Designing a minibinder against a bacterial NifU domain protein

A cysteine, set in a loop between two alanines, was the landmark of this site, with other cysteines nearby and a helix bearing both charged and greasy side chains. It belonged to our target, a bacterial NIF system FeS cluster assembly NifU N-terminal domain-containing protein.

The target sequence was: MTDTDIYRETLLDIIKSPSNKGSLTDATVEAVEKNPMCGDIMKMQIKIANDKIAEIAFDGDACAVGVAAASLLTEELKGKSVVEAAKFTKQQLLGLIGIQLTTSRVKCATLALDVLASALKKYEKSQS

The 64-residue binder started as: RRYRDRLVELELARYREGGRIVYAVEIFLLASESGEPVYSELLEFPSEAEAEAVFERFVRRLEQ

Predicted starting complex, target first:
Amino acid sequence: MTDTDIYRETLLDIIKSPSNKGSLTDATVEAVEKNPMCGDIMKMQIKIANDKIAEIAFDGDACAVGVAAASLLTEELKGKSVVEAAKFTKQQLLGLIGIQLTTSRVKCATLALDVLASALKKYEKSQS
Amino acid sequence: RRYRDRLVELELARYREGGRIVYAVEIFLLASESGEPVYSELLEFPSEAEAEAVFERFVRRLEQ
């Protein structure tokens, strides 16, 4: 079994049993976004303490790639500052997923980043 | 042979390519539980036994 095969098994595990899928009872902020092309919908809840992401969860109806992206993104963001999280790029997210997508499919994969951006914007407004 | 769980479909396949037989596992990532694939990948193997072993490992990951 090669390293490539192990990566594929890990991806299937993530899609079947995504990390951080669910809800938070004490979220600091939350946001919801839809992908207008396919009708996917995703909610993200973030608990922020000391300007760092202490807890994060996502839920919704998304494609397999979107679920994997959200799981990987949210796991990567734990413990990061709000400033660091706000700088996370689409290229970094696609790198975590590790599969090459057509341009039309990239929007399905990046819904999680759009939801994150919306949640962080709400947090910034609440601090002003 | 095919296996489907929610957002993933797996297919164990055999086909001819340039005069040789290729054994493969195809992974389909789906738009929804009843939807079309949004991504697919074909993994080729030199033997049927290797393709079957990989297919069975993937199925086990999806059955948990």

Every structure and every effect on binding here was predicted by computer, and none was measured. Each round made one or more replacements in the current lead, the best design so far, and was judged against it. At first that was the starting design, which could not be placed reliably on the target.

Round 1. The replacements under evaluation were D5P and L30A, and the result was a looser predicted binder than the current lead. Proline would stiffen a binder loop, while alanine trimmed a greasy side chain from the third strand. Neither design had a dependable pose, so contacts could not explain the loss.

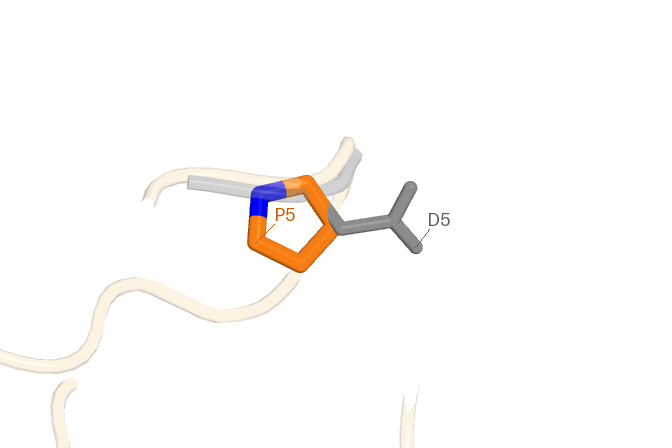
The binder's D5P is shown with the old binder laid onto the new pose, the old side chain gray and the new one orange; target residues, blue in close-ups, were too distant to draw. Dashes in these pictures mark polar contacts in a single prediction; the text follows the consensus of the predictions, so the two can differ.

Round 2. R61Y was expected to weaken the complex. It exchanged a positive charge on the binder's helix for a neutral ring. The charge may have mattered, but with the pose still uncertain, no lost partner could be identified.

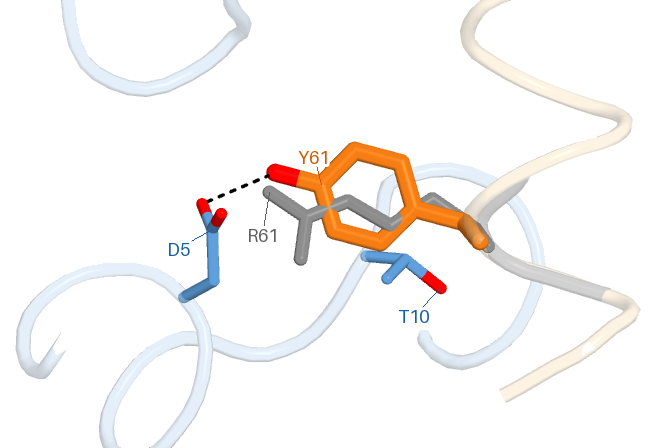
The binder's R61Y is shown near target Asp5 and Thr10, with the old binder laid onto the new pose.

Round 3. The V8F variant was predicted to bind worse. On the binder's second strand, a compact, branched residue well suited to strands gave way to a bulky ring. Neither version settled on the target, leaving the cause open.

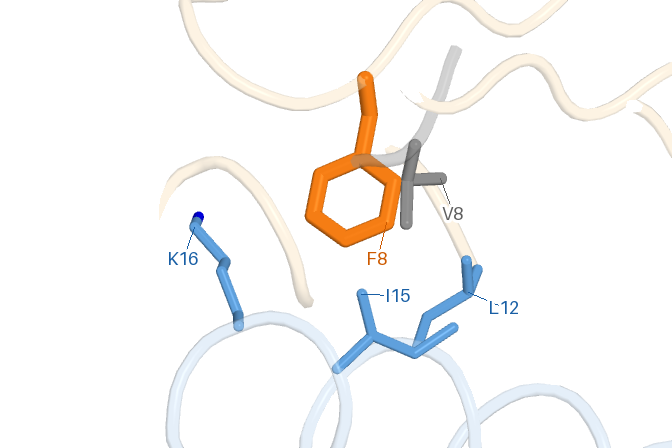
The binder's V8F is shown with target Leu12, Ile15 and Lys16.

Round 4. With E41Y, the modelled interaction suffered. The binder's fourth strand lost a carboxylate and gained an aromatic ring, again with no trustworthy contacts to interpret. The starting design remained the current lead.

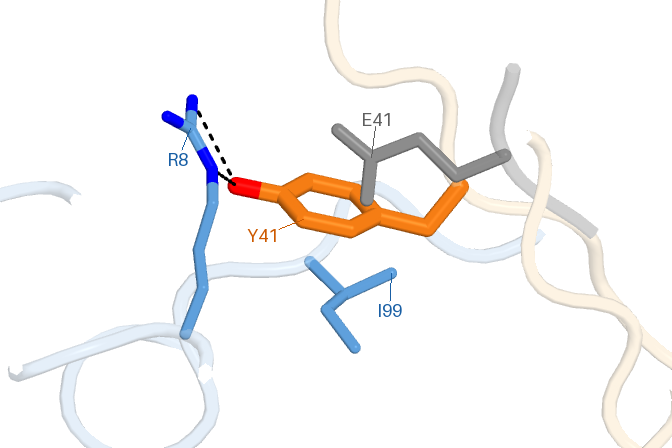
The binder's E41Y is shown with target Arg8 and Ile99.

Round 5. From what the model said, S32A with V54I likely enhanced binding. A credible pose now emerged. In a binder loop, Ala32 grazed target Asp61, Ala62 and Cys63, our landmark cysteine, while Ile54 on the binder's helix rested against target Met1. Shedding a polar hydroxyl or extending a greasy side chain could each have helped, and the credit could not be divided. Both were carried forward.

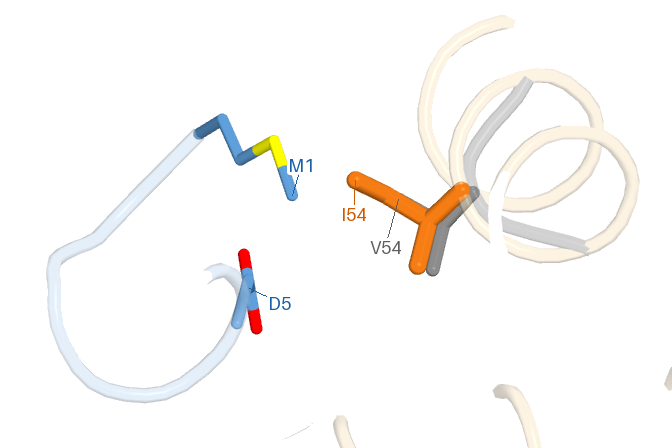
The binder's V54I is shown with target Met1 and Asp5.

Round 6. Next under evaluation was A32L, which gave a looser predicted binder than the current lead. Alanine had just brushed the target stretch from Asp61 to Cys63, and with leucine the reliable pose disappeared. That suggested too little room for a large side chain, and alanine stayed.

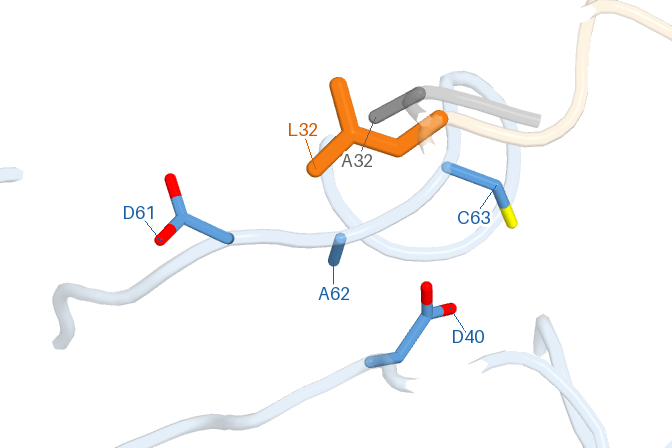
The binder's A32L is shown with target Asp40, Asp61, Ala62 and Cys63.

Round 7. Note that F45Y was expected to strengthen the complex greatly. Phe45, on the binder's fourth strand, already lay against target Asp5. Tyrosine preserved that contact and added a hydrogen bond to the same residue. Its hydroxyl plausibly gave the carboxylate a partner that a bare ring could not supply. This became the current lead.

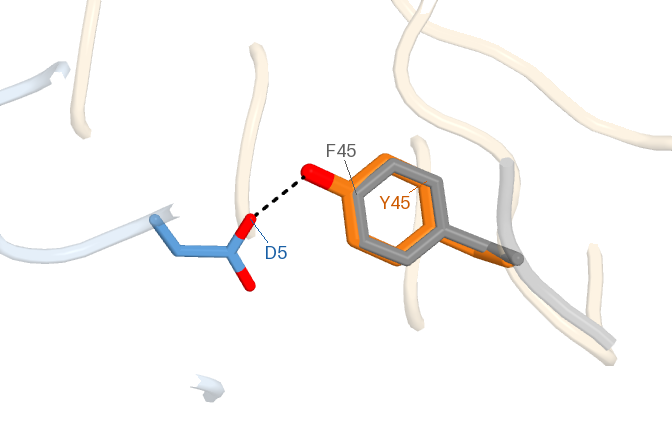
The binder's F45Y is shown with target Asp5.

Round 8. The E33R variant was predicted to bind better. The glutamate in this binder loop had only skimmed target Cys38. Arginine lay against target Gly39, hydrogen-bonded to its backbone and formed a salt bridge with target Asp61. A positive donor apparently suited this acidic neighbourhood better than another acid. Although binder Leu62 lost touch with target Lys16, the replacement was kept.

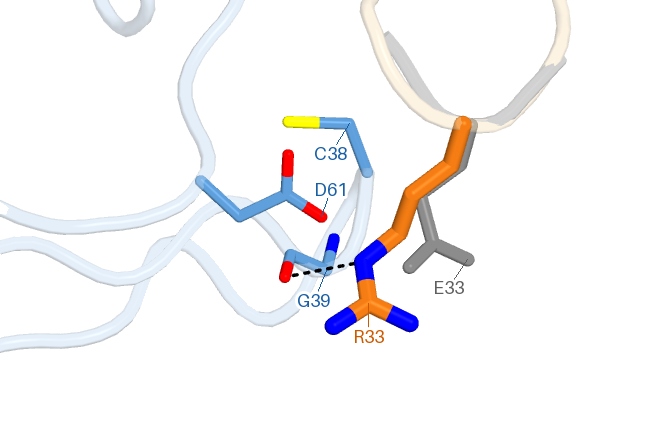
The binder's E33R is shown with target Cys38, Gly39 and Asp61.

Round 9. With A13V, the computed interaction was essentially unaffected. Neither alanine nor valine at this spot on the binder's second strand made lasting contact with the target, so the extra bulk presumably had nothing to grip. The current lead stood.

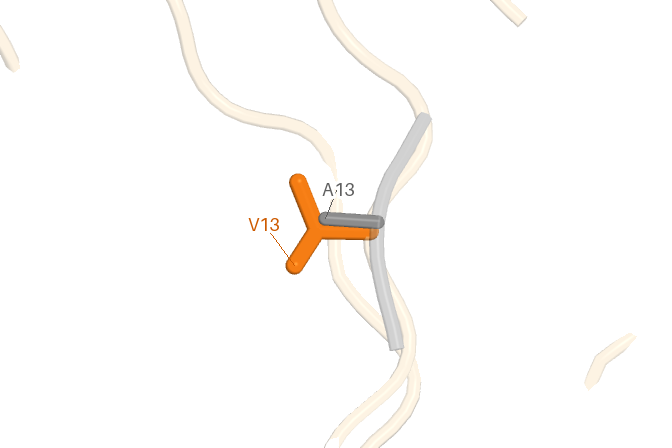
The binder's A13V is shown, with no target residue near enough to draw.

Round 10. According to the model, E9R with A24G likely enhanced binding. These positions, on the binder's second and third strands, had no persistent target contact before or after. Elsewhere, binder Val38 gained contact with target Cys108. A shift in overall charge or in the sheet's shape was conceivable, but the contacts offered no direct explanation. Both replacements were carried forward.

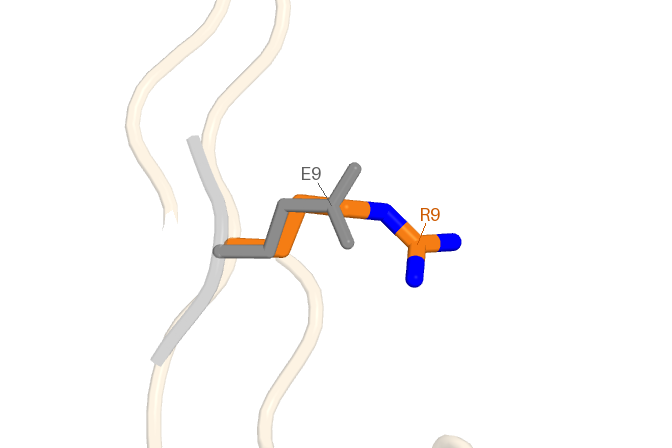
The binder's E9R is shown, with no target residue near enough to draw.

Round 11. R57I and F58Y were evaluated together, and the resulting binder was predicted to be looser than the current lead. On the binder's helix, Ile57 still touched target Met1 and Glu9 but could not keep arginine's salt bridge to that glutamate. Binder Tyr58 retained phenylalanine's packing against target Arg8, Glu9 and Leu12, and also reached target Asp5, hydrogen-bonding to its backbone. Binder Gln64 gained a hydrogen bond to target Ser17, while binder Glu41 lost its packing against target Arg8. The lost salt bridge may have outweighed the gains, though neither replacement was tested alone. Both were dropped.

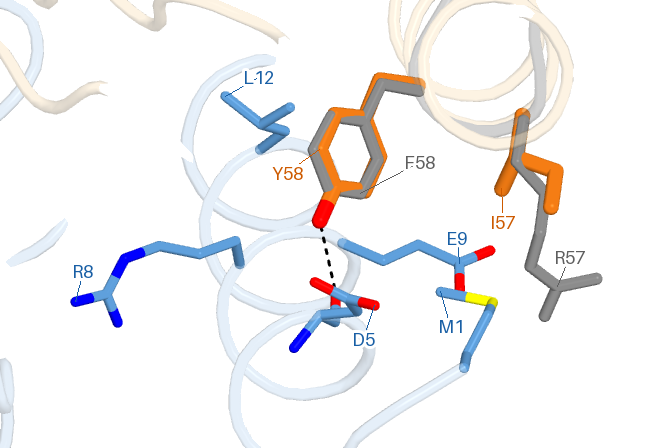
The binder's F58Y and R57I are shown with target Met1, Asp5, Arg8, Glu9 and Leu12.

Round 12. S47T was expected to leave the complex about unchanged. Neither residue in this binder loop engaged the target steadily. Binder Val38 lost its contact with target Cys108 at no apparent cost, which made that contact a doubtful explanation for round 10. Serine stayed.

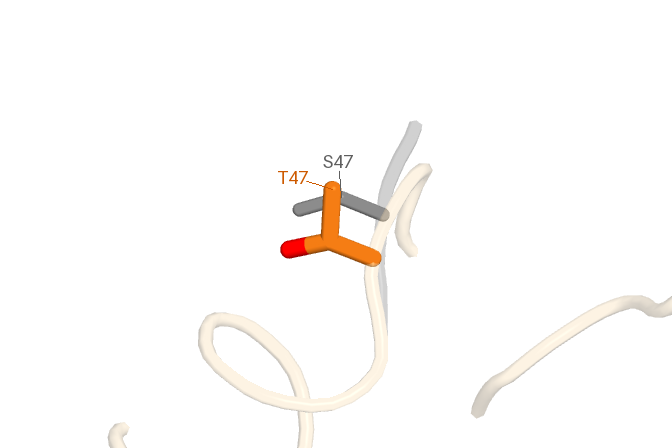
The binder's S47T is shown, with no target residue near enough to draw.

Round 13. The variant with D5S and R33H was predicted to bind about as well as the current lead. Serine removed the salt bridge from the binder's own Asp5, in a loop, to target Lys16. Binder Arg33 by now only rested against target Gly39, whereas histidine touched both Gly39 and target Asp61, hydrogen-bonding to the glycine's backbone and to the aspartate. Binder Ala32 also settled against that aspartate, and binder Glu41 lost its packing against target Arg8. These changes either balanced or mattered little, and neither replacement was kept.

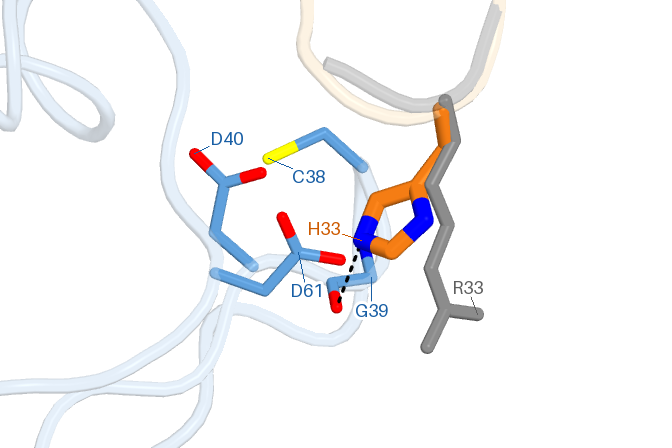
The binder's R33H is shown with target Cys38, Gly39, Asp40 and Asp61.

Round 14. With L7G and A32W, the predicted interaction suffered badly, and the binder could no longer be placed with confidence. Leu7, in a binder loop, had nestled against target Ile15, Cys63 and Ala64, and glycine removed that side chain entirely. Tryptophan put a very large ring where binder Ala32 had grazed the target and leucine had already fared poorly. Lost packing, crowding or both could have been responsible. The pair was discarded.

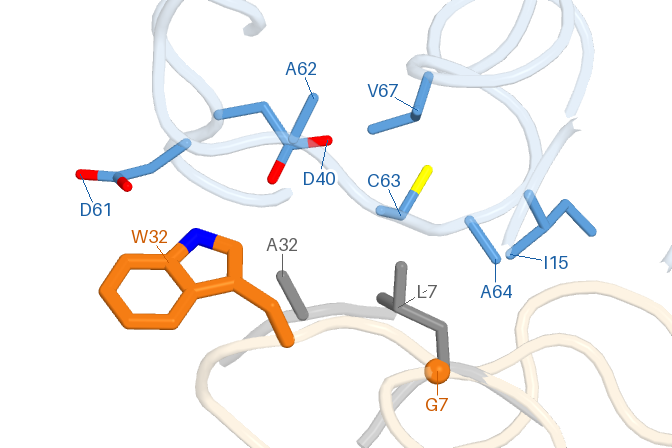
The binder's L7G and A32W are shown with target Ile15, Asp40, Asp61, Ala62, Cys63, Ala64 and Val67.

Round 15. From what the model said, D5S with A13V likely had no real effect on binding. Binder Val13 again found no steady partner, and binder Ser5 again gave up the salt bridge to target Lys16. Since A13V alone had been neutral, that bridge appeared dispensable, as surface ion pairs often are. This also suggested that histidine had been a fair substitute for arginine in round 13. The current lead stood.

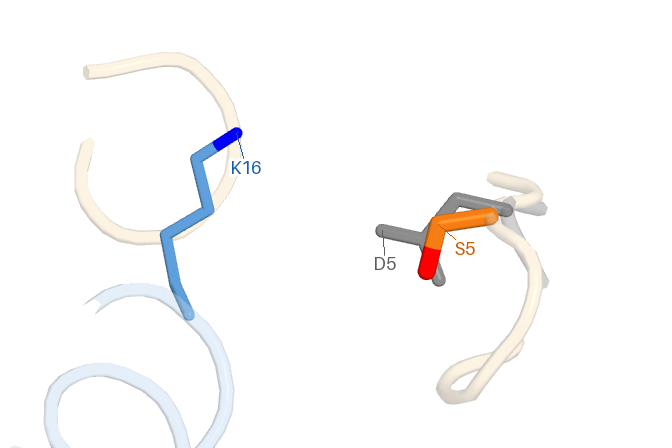
The binder's D5S is shown with target Lys16.

Round 16. The pair under evaluation was R33E and Y45F, and it gave a far looser predicted binder than the current lead. Binder Glu33 traded arginine's contact with target Gly39 for a glancing touch on target Cys38. Binder Phe45 still lay against target Asp5, but without the hydrogen bond. Undoing both earlier gains thus agreed with rounds 7 and 8, and arginine and tyrosine stayed.

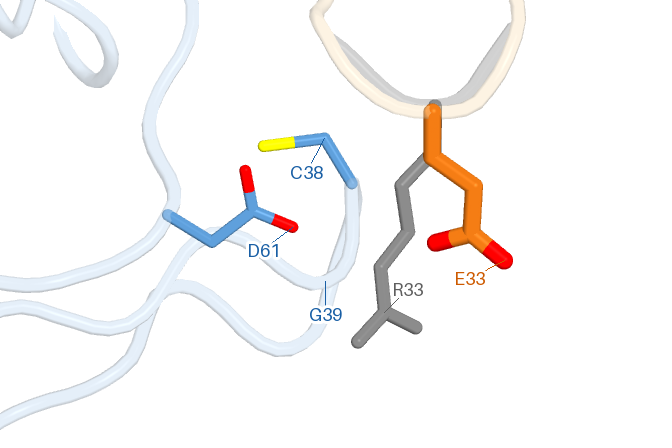
The binder's R33E is shown with target Cys38, Gly39 and Asp61.

Round 17. Y15F was expected to leave the complex much as it was. Neither ring at this position on the binder's second strand held a target contact. Unlike the hydroxyl of binder Tyr45, this one had no partner on the target to lose. The replacement was not adopted.

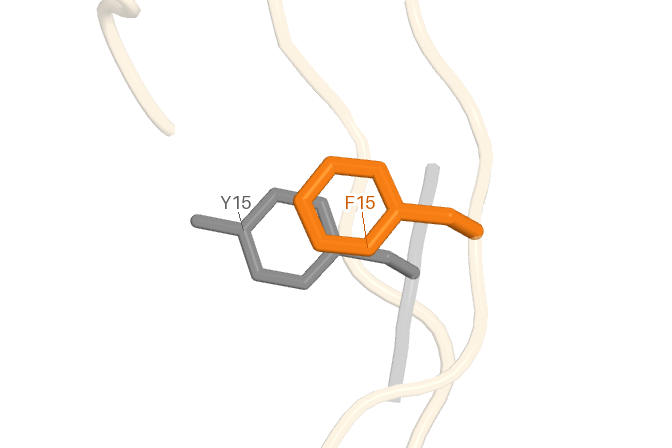
The binder's Y15F is shown, with no target residue near enough to draw.

Round 18. The L42V variant was computed to bind about as well. Neither residue engaged the target steadily. Side chains alternate faces along a strand, so this one on the binder's fourth strand probably pointed away while its neighbours met target Arg8. Leucine stayed.

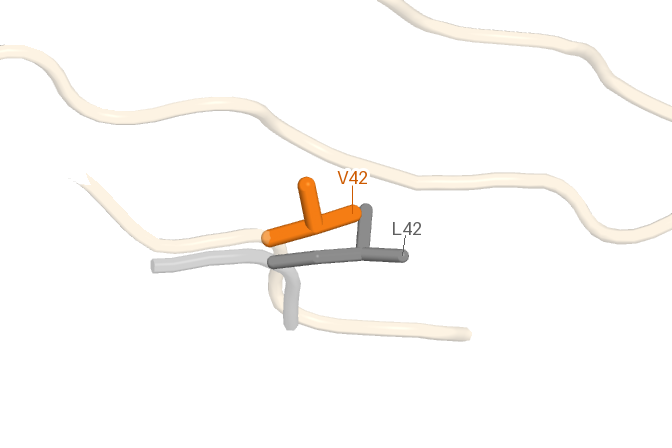
The binder's L42V is shown, with no target residue near enough to draw.

Round 19. With E41D and L62M, the modelled interaction suffered. The shorter Asp41 on the binder's fourth strand kept the salt bridge to target Arg8 but no longer packed against it. On the binder's helix, Met62 retained contact with target Leu12 and added packing and a backbone hydrogen bond with target Lys16. Binder Tyr39 gained a hydrogen bond to target Arg8, and binder Asp5 lost its bridge to target Lys16. A poorer fit around the arginine was one possible cause, but the two replacements could not be separated. Neither was kept.

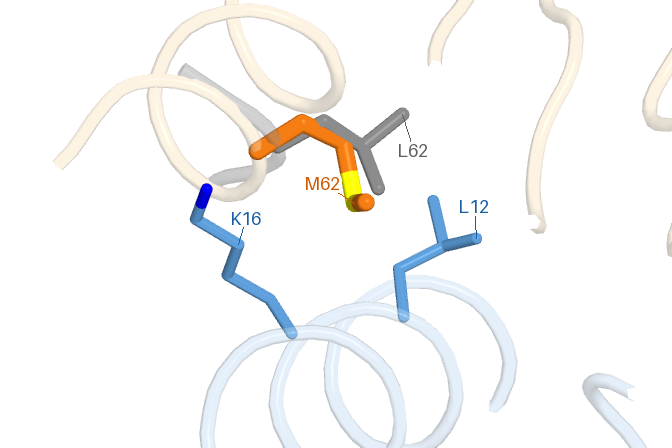
The binder's L62M is shown with target Leu12 and Lys16.

The best design overall came from round 10 and carried E9R, A24G, S32A, E33R, F45Y and V54I. It was predicted to bind far better than the start, with a confidently modelled interface.

Its sequence was: RRYRDRLVRLELARYREGGRIVYGVEIFLLAARSGEPVYSELLEYPSEAEAEAIFERFVRRLEQ

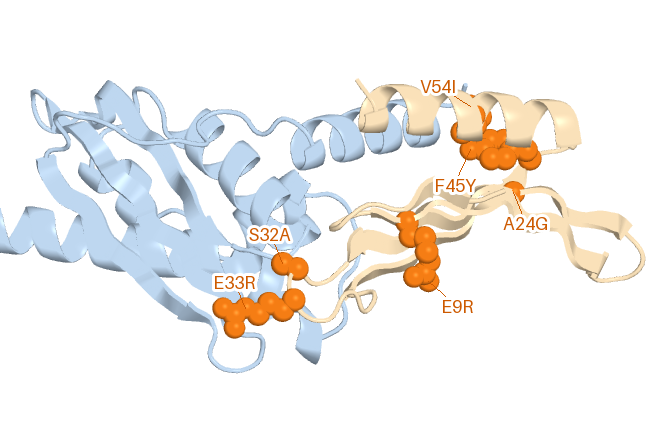
The whole final complex is shown with the target pale blue, the binder pale orange and the side chains that differ from the start as orange spheres.

So what did this target want? Along its first helix, the predictions favored greasy packing bordered by matched polar partners. The clearest preference was for tyrosine at binder position 45, both touching and hydrogen-bonding to target Asp5. Binder Val8, Phe58 and Leu62 covered target Leu12, and binder Ile54 met target Met1. Binder Ile27, Glu41 and Leu43 surrounded target Arg8, while binder Arg57 and Arg61 paired with target Glu9, the latter also with target Asp13.

Around the cysteines, the favored design laid binder Leu7 and Leu29 against the patch of target Ile15 and Cys63 to Val65, and joined the backbones of binder Leu30 and target Ala64 by a hydrogen bond. Binder Val38 and Tyr39 extended the packing toward target Cys108, Ile99 and Leu101. The predictions preferred a small alanine at binder position 32 and a hydrogen-bond donor, arginine or probably histidine, at 33.

They disfavored bulk at binder position 32, an acid at 33 and loss of the hydroxyl at 45. Less certainly, they argued against stripping binder Leu7, enlarging Val8 or disturbing the charged residues at 41, 57 and 61. Conservative replacements away from the interface made little predicted difference.